Biochemist: What is the starting design, and how does it sit?

Structural biologist: It is an antibody Fv directed at methylated-DNA--[protein]-cysteine S-methyltransferase from an Anaerolineae bacterium. All structures and binding outcomes here are computed, not measured.

Biochemist: These are the sequences, numbered sequentially along each chain.

Target: MPDFYGQVYALVRAIPPGQVLNYGAVAAWLGQPRAARAVGYALNRLPPGSDIPWHRVVGKRGSQGKISLRAFQYSVEEQIARLRAEGVVFDAEAQFPLDRYLWQPDPAEVAHLLKTTSEADAAPPSPPTATNHSSDG

Starting design: VH: QVQLVQSGAEVKKPGASVKVSCKASGYTSTNAPTHWVRQAPGQGLEWMGYIFLRSGDAEYNQKFKDRVTMTRDTSTSTVYMELSSLRSEDTAVYYCARRLSRASQELYWGQGTLVTVSS VL: DVVMTQSPLSLPVTLGQPASISCRSSQSLLDYAGLTFLHWFQQRPGQSPRRLIYKVSNRVSGVPDRFSGSGSGTDFTLKISRVEAEDVGVYYCSQETPNSVTFGGGTKVEIK

Predicted structure:
């Protein structure tokens, strides 16, 4: 079983073009339903030019998907552009109906993804140094 | 478009083995599992297990774990289910089923393979 | 092991009338990201099964809107609002986990 960051990358890599998961849904699929913030941290660790489709992970406001600042090395505009290119239609508030685009994998599929990527998900080194977290949070 | 085409009917004696094939024709780039489900005459559906075509990873119903083996051939997009130590109770139609793609919710079924175990 | 129990086993119905099929699980079904992996299948005489409803209440493409699914926890229902001749067959519920699938025993729907 890969570590949590590796699990995030494995699941996110599998999101089909034109579909999304919200941060909470990623965490829930990984058996950590309260870990939405940690999903954001994992995606923030991706190097520039990563092929992990971080743009397919979005924020949630009620029933709407919205672009979240958690994709930090990329602009909101970049994420919107990538999702539009994949067929996501945004309204005037830069939101979209989440249920229309939400990826719904099968449990066997997710279990398989996590099992088969344990070696391949040697992700970037451990989370940022304690100095980032020493502002304390 | 994907079609699932299964091998033809078989008649076996008790104690023998049977190997049923399920070939996906058309485009098959998906990582979705292929399930095997059987149905004895006049009975309900019984899940036997699944296999992933690309990796070969399989999960089996514990009822059959000691007698079933699932394998695949990626070059022909074919999965196989082999059931050994056949008994008359194994007489059934054997189906394969899978999703078309990771993005779809449709479940496609093969035509079924009748296996008859006669004493 | 999760046991799926359907009722009734046989359901004779007058054409045009509603039909309702119950499926109960021996324990609450696994829930992934708010989704319950309870499905409904139809098997017409002499044919392979087909999935009608996935994840409790979602109709597979091409399934008529007279079919609907509902339920939560351990209790689930498939309804046909007005039965048509083509709806004759056996209906199965199923549940899935990462390493297991179990089916209900089936409900035979027939026109009386």
């Amino acid at each position: 079983m890969p570590d949590f960051y590796g699990q995030v990358y494995a699941l996110v890599r599998a999101i089909p073009p034109g579909q999304v998961l919200n941060y909470g849904a990623v965490a829930a699929w990984l058996g950590q339903p309260r870990a939405a913030r940690a999903v954001g941290y994992a995606l923030n660790r991706l190097p520039p030019g990563s092929d992990i489709p971080w743009h397919r992970v979005v924020g949630k406001r009620g029933s709407q998907g919205k672009i979240s600042l958690r994709a930090f090395q990329y602009s909101v505009e970049e994420q919107i552009a990538r999702l539009r290119a994949e067929g996501v239609v945004f309204d005037a508030e830069a939101q979209f109906p989440l249920d229309r685009y939400l990826w719904q994998p099968d449990p066997a599929e997710v279990a398989h993804l996590l099992k088969t990527t344990s070696e391949a998900d040697a992700a970037p080194p451990s989370p940022p140094t304690a100095t980032n977290h020493s502002s304390d949070g | 478009q994907v079609q699932l085409v299964q091998s033809g009917a078989e008649v076996k004696k008790p104690g023998a083995s049977v190997k049923v094939s399920c070939k996906a024709s058309g485009y098959t780039s998906t990582n979705a599992p292929t399930h095997w489900v059987r149905q004895a005459p006049g009975q309900g559906l019984e899940w036997m297990g699944y296999i992933f075509l690309r990796s070969g990873d399989a999960e089996y119903n514990q009822k059959f774990k000691d007698r079933v083996t699932m394998t695949r051939d990626t070059s022909t997009s074919t999965v196989y289910m082999e059931l050994s130590s056949l008994r008359s109770e194994d007489t059934a139609v054997y189906y394969c089923a899978r999703r078309l793609s990771r993005a779809s919710q449709e479940l496609y079924w093969g035509q079924g393979t009748l296996v008859t175990v006669s004493s | 092991d999760v046991v799926m129990t359907q009722s009734p086993l046989s359901l004779p119905v007058t054409l045009g009338q509603p039909a309702s099929i119950s499926c109960r699980s021996s324990q609450s079904l696994l829930d992934y990201a708010g989704l319950t992996f309870l499905h409904w299948f139809q098997q017409r005489p002499g044919q392979s099964p087909r999935r009608l409803i996935y994840k409790v209440s979602n109709r597979v493409s091409g399934v008529p809107d007279r079919f609907s699914g509902s339920g939560s926890g351990t209790d689930f229902t498939l309804k046909i609002s007005r039965v048509e001749a083509e709806d004759v067959g056996v209906y199965y519920c199923s549940q899935e986990t990462p390493n297991s699938v179990t089916f209900g025993g089936g409900t035979k729907v027939e026109i009386k």

Structural biologist: The Fv straddles the target's helix from P107 to T116 and the loop before it. VH meets D106, A108, E109, H112 and K115, and reaches P16 in another loop. VL lies against target W29 and P107.

Biochemist: The first trial pairs R to M at position 99 of VH with T to F at position 97 of VL. What happens?

Structural biologist: VH R99, in CDR-H3, forms salt bridges with target D106 and E109, while VL T97 grazes P107 and A108. Predicted binding is greatly reduced, and no reliable pose emerges. Losing the charge between two acids is a plausible cause, though the bulky phenylalanine may contribute.

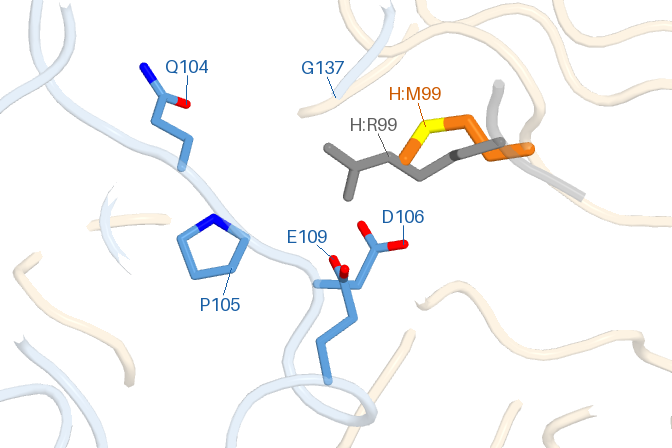
VH R to M at position 99 near target D106 and E109, with the old side chain gray, the new one orange and target residues blue. Each close-up shows one of several predicted models, with close polar atoms joined by dashes; the text goes by what most predictions agree on, which may be fewer bonds.

Biochemist: What about Y to F at position 50, F to N at position 52 and R to K at position 99, all in VH?

Structural biologist: In CDR-H2, Y50 rests on target A108, and F52 on E109 and H112; R99 bridges the two acids. The variant ranks far lower. F50 and K99 preserve their contacts, and N52 hydrogen-bonds to H112, but VH S55 and D57 stop doing so. I suspect the missing ring at 52, though it is not isolated here.

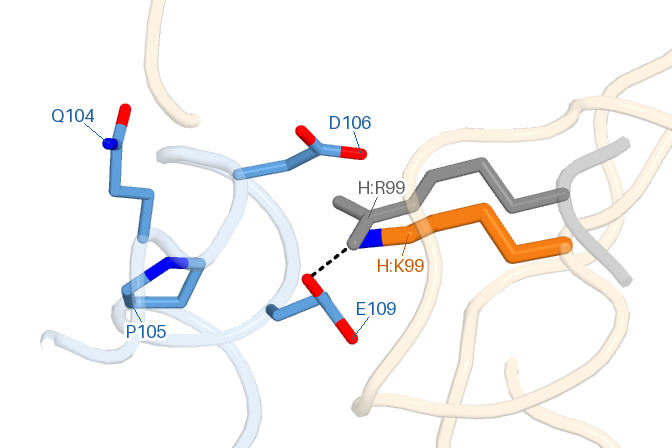
VH R to K at position 99, with target D106 and E109.

Biochemist: And in VH, F to V at position 52, E to W at position 59 and R to K at position 102?

Structural biologist: F52 covers target E109 and H112, E59 pairs with K115, and R102 leans on P16. The predicted loss is large, with no dependable pose. A ring and a salt bridge go together, so the blame cannot be divided.

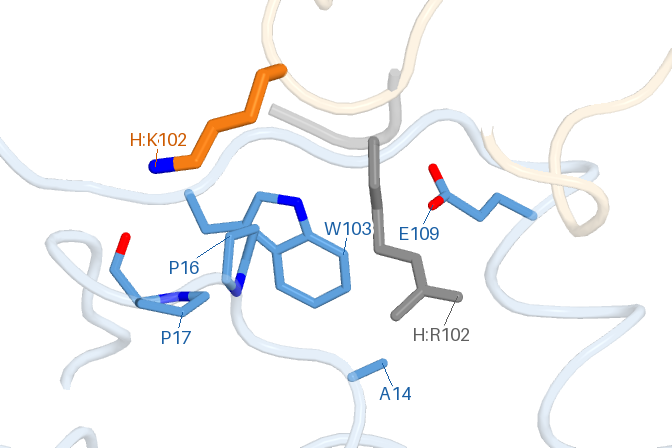
VH R to K at position 102, overlaid on the earlier pose, near target P16, W103 and E109.

Biochemist: How does S to D at position 55 of VH fare?

Structural biologist: S55 hydrogen-bonds to target H112. Predicted binding is essentially unchanged. Aspartate keeps that bond, apparently doing the same job, while VH D57 trades its bond to H112 for a salt bridge with K115. The parent sequence is still the starting design.

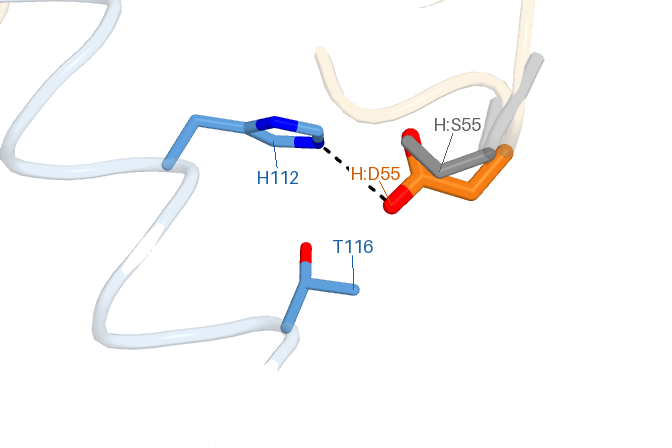
VH S to D at position 55, beside target H112 and T116.

Biochemist: What about F to Y at position 37 of VL?

Structural biologist: This CDR-L1 ring packs against target W29 and P107. The variant ranks about level and is not kept. Tyrosine retains both contacts and hydrogen-bonds to the P105 backbone, perhaps only repaying the cost of taking its hydroxyl out of water.

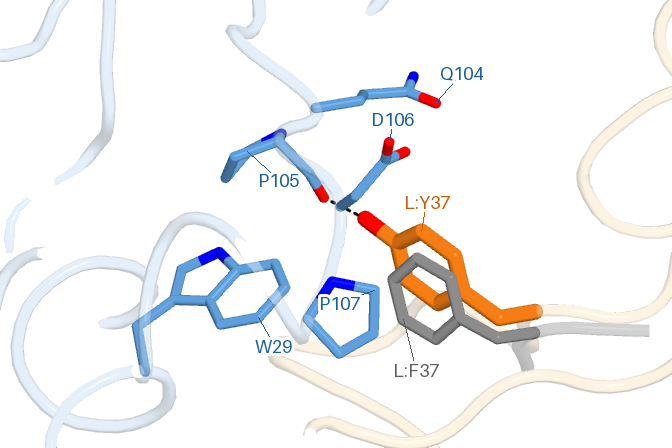
VL F to Y at position 37, among target W29, P105 and P107.

Biochemist: Suppose VH takes A to Q at position 103, and VL takes Y to N at position 32 and T to W at position 97.

Structural biologist: VH A103 has no stable contact, VL Y32 lies on target W29 and P107, and VL T97 only brushes the helix. Predicted affinity hardly moves, so the parent sequence stays. The pose shifts: N32 moves to target A28 and P33, W97 takes over W29 and P107, and Q103 remains free. One aromatic may be standing in for another.

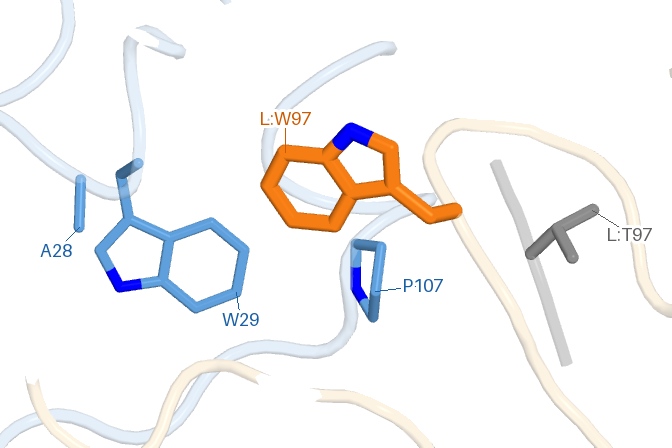
VL T to W at position 97, with target A28, W29 and P107.

Biochemist: And K to Y at position 55 of VL?

Structural biologist: K55, in CDR-L2, scarcely reaches target Q104. There is no clear predicted gain or loss, and the mutation is dropped. Tyrosine packs on Q104 and bonds to the Q104 and P105 backbone, but VL Y32 leaves P107, possibly offsetting that.

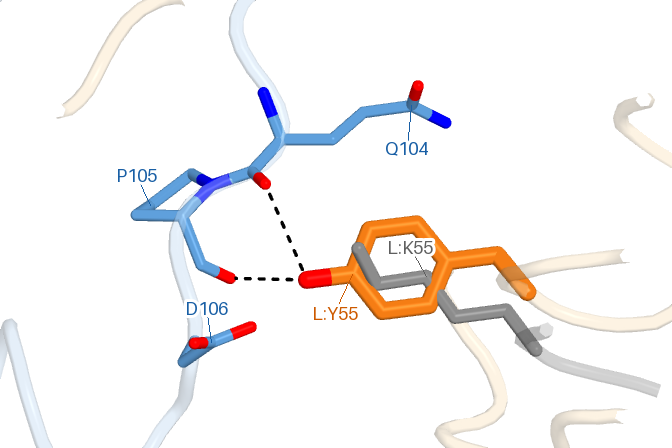
VL K to Y at position 55, beside target Q104, P105 and D106.

Biochemist: What does R to L at position 102 of VH do?

Structural biologist: R102 rests against target P16. Predicted binding is improved, and this becomes the parent sequence. Leucine packs on W103 and E109, and its backbone hydrogen-bonds to W103; the backbone of VH A103 also bonds to target Q19. A compact hydrophobic side chain probably settles against the tryptophan better than a long charged one.

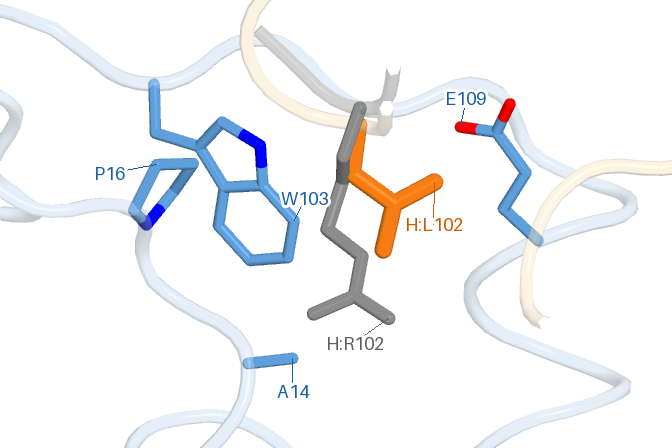
VH R to L at position 102, among target A14, P16, W103 and E109.

Biochemist: Then take L to K at position 102 of VH, with K to F at position 55 and P to E at position 98 of VL.

Structural biologist: VH L102 holds target W103 and E109. In this parent sequence, VL K55 bonds to the Q104 backbone and pairs with D106, and VL P98 sits on P107. The variant ranks worse. K102 retreats to P16, as arginine did, F55 keeps only packing on Q104, and E98 touches P107 and A111. That fits a hydrophobic preference at 102, though the lost salt bridge could matter too.

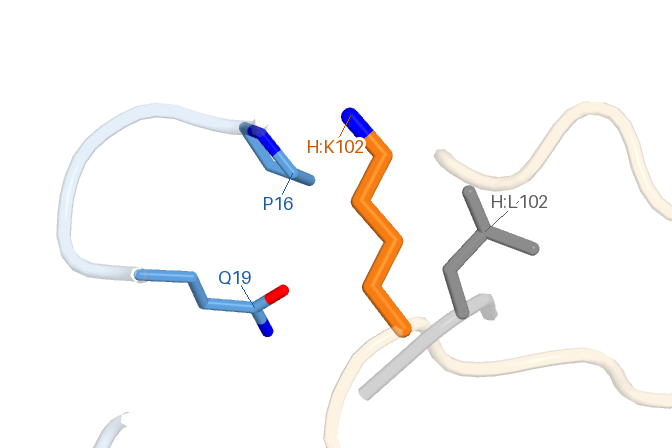
VH L to K at position 102, with the old binder overlaid on the new pose, near target P16 and Q19.

Biochemist: What about E to Q at position 96 of VL?

Structural biologist: E96, in CDR-L3, touches target P107 and lies close to the like-charged D106. Predicted binding is much the same, so glutamate stays. Glutamine packs on both without the charge, suggesting any repulsion costs little.

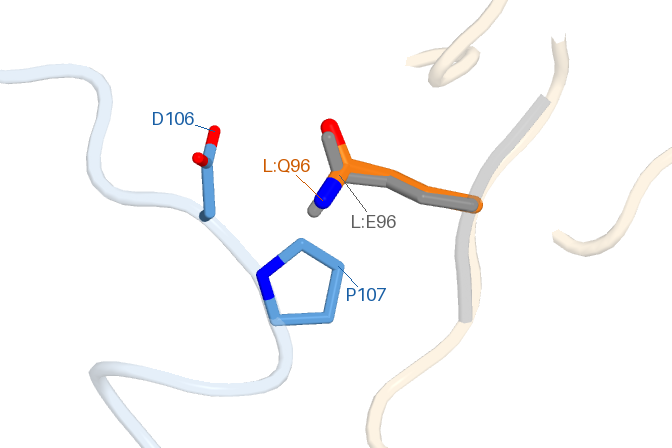
VL E to Q at position 96, beside target D106 and P107.

Biochemist: And N to R at position 31 with A to V at position 32, both in VH?

Structural biologist: These CDR-H1 residues skim target E109, and N31 also L113. Predicted affinity is higher, and both enter the parent sequence. The new side chains still make only glancing contact, so the contacts do not explain the gain, and neither mutation can be credited alone.

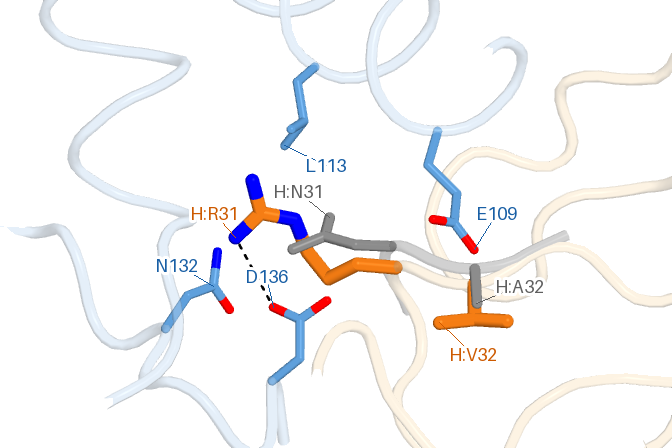
VH N to R at position 31 and A to V at position 32, near target E109 and L113.

Biochemist: What follows from F to A at position 52 of VH?

Structural biologist: F52 now packs on target H112. The variant ranks far worse and has no trustworthy pose. This single mutation isolates the ring, which seems to provide a broad face against the helix that a methyl group cannot.

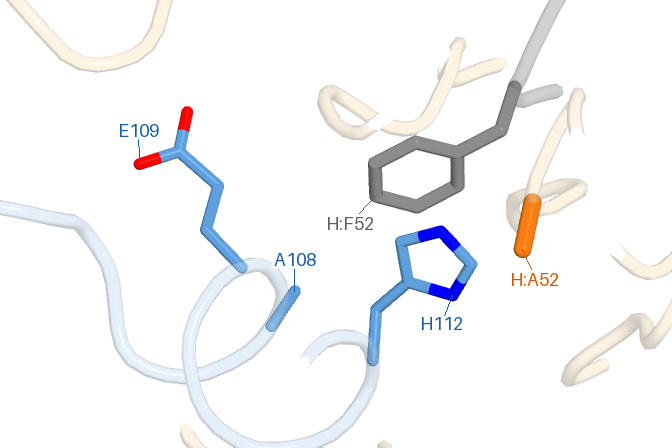
VH F to A at position 52, by target A108, E109 and H112.

Biochemist: How about F to N at position 52 of VH with P to E at position 98 of VL?

Structural biologist: They lie on target H112 and P107, respectively. Predicted binding is sharply reduced. Both replacements touch the same partners, but the pose moves, VH S55 loses its bond to H112, and VL Y32 leaves W29 and P107. Every trial replacing F52 fares badly, which points to the ring, although E98 may share the blame.

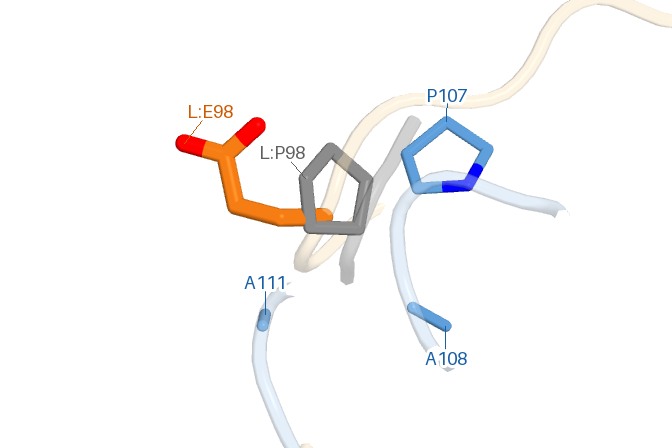
VL P to E at position 98, near target P107, A108 and A111.

Biochemist: Consider Y to D at position 27 of VH, with F to L at position 37 and K to N at position 55 of VL.

Structural biologist: VH Y27 has no lasting contact, VL F37 packs on target W29 and P107, and VL K55 engages Q104 and D106. The ranking is about even, leaving the parent sequence in place. In a shifted pose, D27 stays free, L37 keeps only P107, and N55 hydrogen-bonds to Q104. VL L35 picks up W29, perhaps compensating.

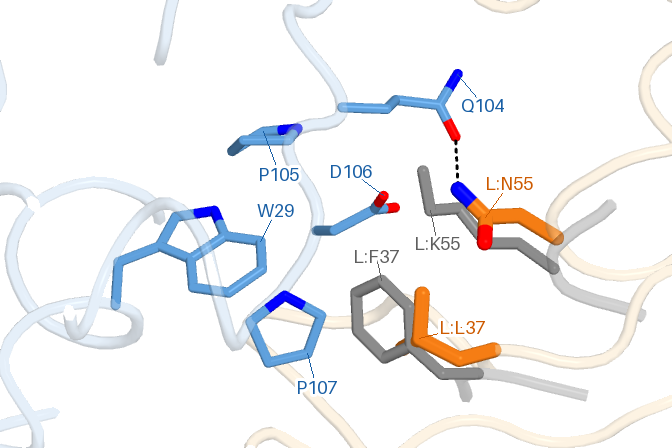
VL F to L at position 37 and K to N at position 55, with target W29, Q104, D106 and P107.

Biochemist: What about S to D at position 55 and R to K at position 99 of VH, plus F to Y at position 37 of VL?

Structural biologist: VH S55 bonds to target H112, VH R99 bridges D106 and E109, and VL F37 covers W29 and P107. This ranks higher, and all three are carried forward. D55 bonds to and packs on H112, K99 keeps both salt bridges, and Y37 adds contact with D106 and a bond to the P105 backbone. D55 and Y37 are each neutral in the starting design, so the gain could come from K99, the combination or the changed background.

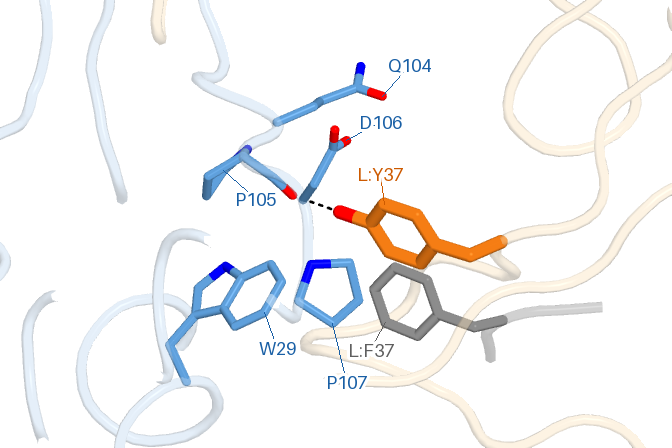
VL F to Y at position 37, with target W29, P105, D106 and P107.

Biochemist: Which design is best overall?

Structural biologist: That one, which ranks far above the start and has a confidently predicted interface. It carries VH R31, V32, D55, K99 and L102, and VL Y37.

Final design: VH: QVQLVQSGAEVKKPGASVKVSCKASGYTSTRVPTHWVRQAPGQGLEWMGYIFLRDGDAEYNQKFKDRVTMTRDTSTSTVYMELSSLRSEDTAVYYCARKLSLASQELYWGQGTLVTVSS VL: DVVMTQSPLSLPVTLGQPASISCRSSQSLLDYAGLTYLHWFQQRPGQSPRRLIYKVSNRVSGVPDRFSGSGSGTDFTLKISRVEAEDVGVYYCSQETPNSVTFGGGTKVEIK

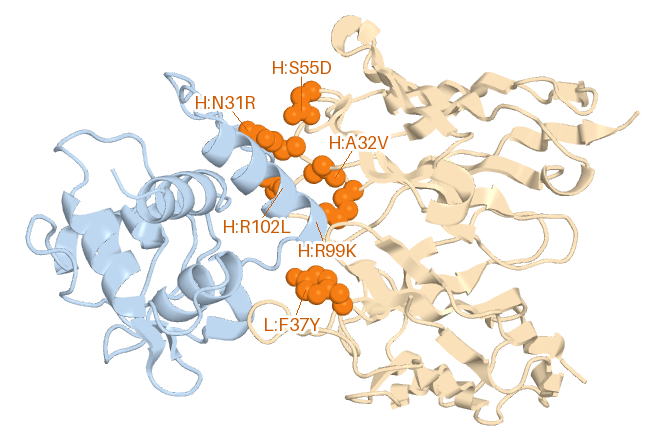
The final complex, with the target pale blue, the binder pale orange and side chains that differ from the start as orange spheres.

Biochemist: So what does this target want from a binder?

Structural biologist: The predictions favor phenylalanine at VH 52 against target H112 and E109, a positive charge at VH 99 between D106 and E109, and hydrophobic leucine at VH 102 against W103. They also favor VH R31 and V32 together, and accept serine or aspartate at VH 55 as a hydrogen-bond partner for H112. Target W29 and P107 suit aromatic or hydrophobic cover, supplied here by VL Y32 and Y37, while VL 55 and 96 are more tolerant. The predictions argue against small or polar replacements at VH 52 and long cationic side chains at VH 102, and, less certainly, against removing the charge at VH 99 or putting glutamate at VL 98.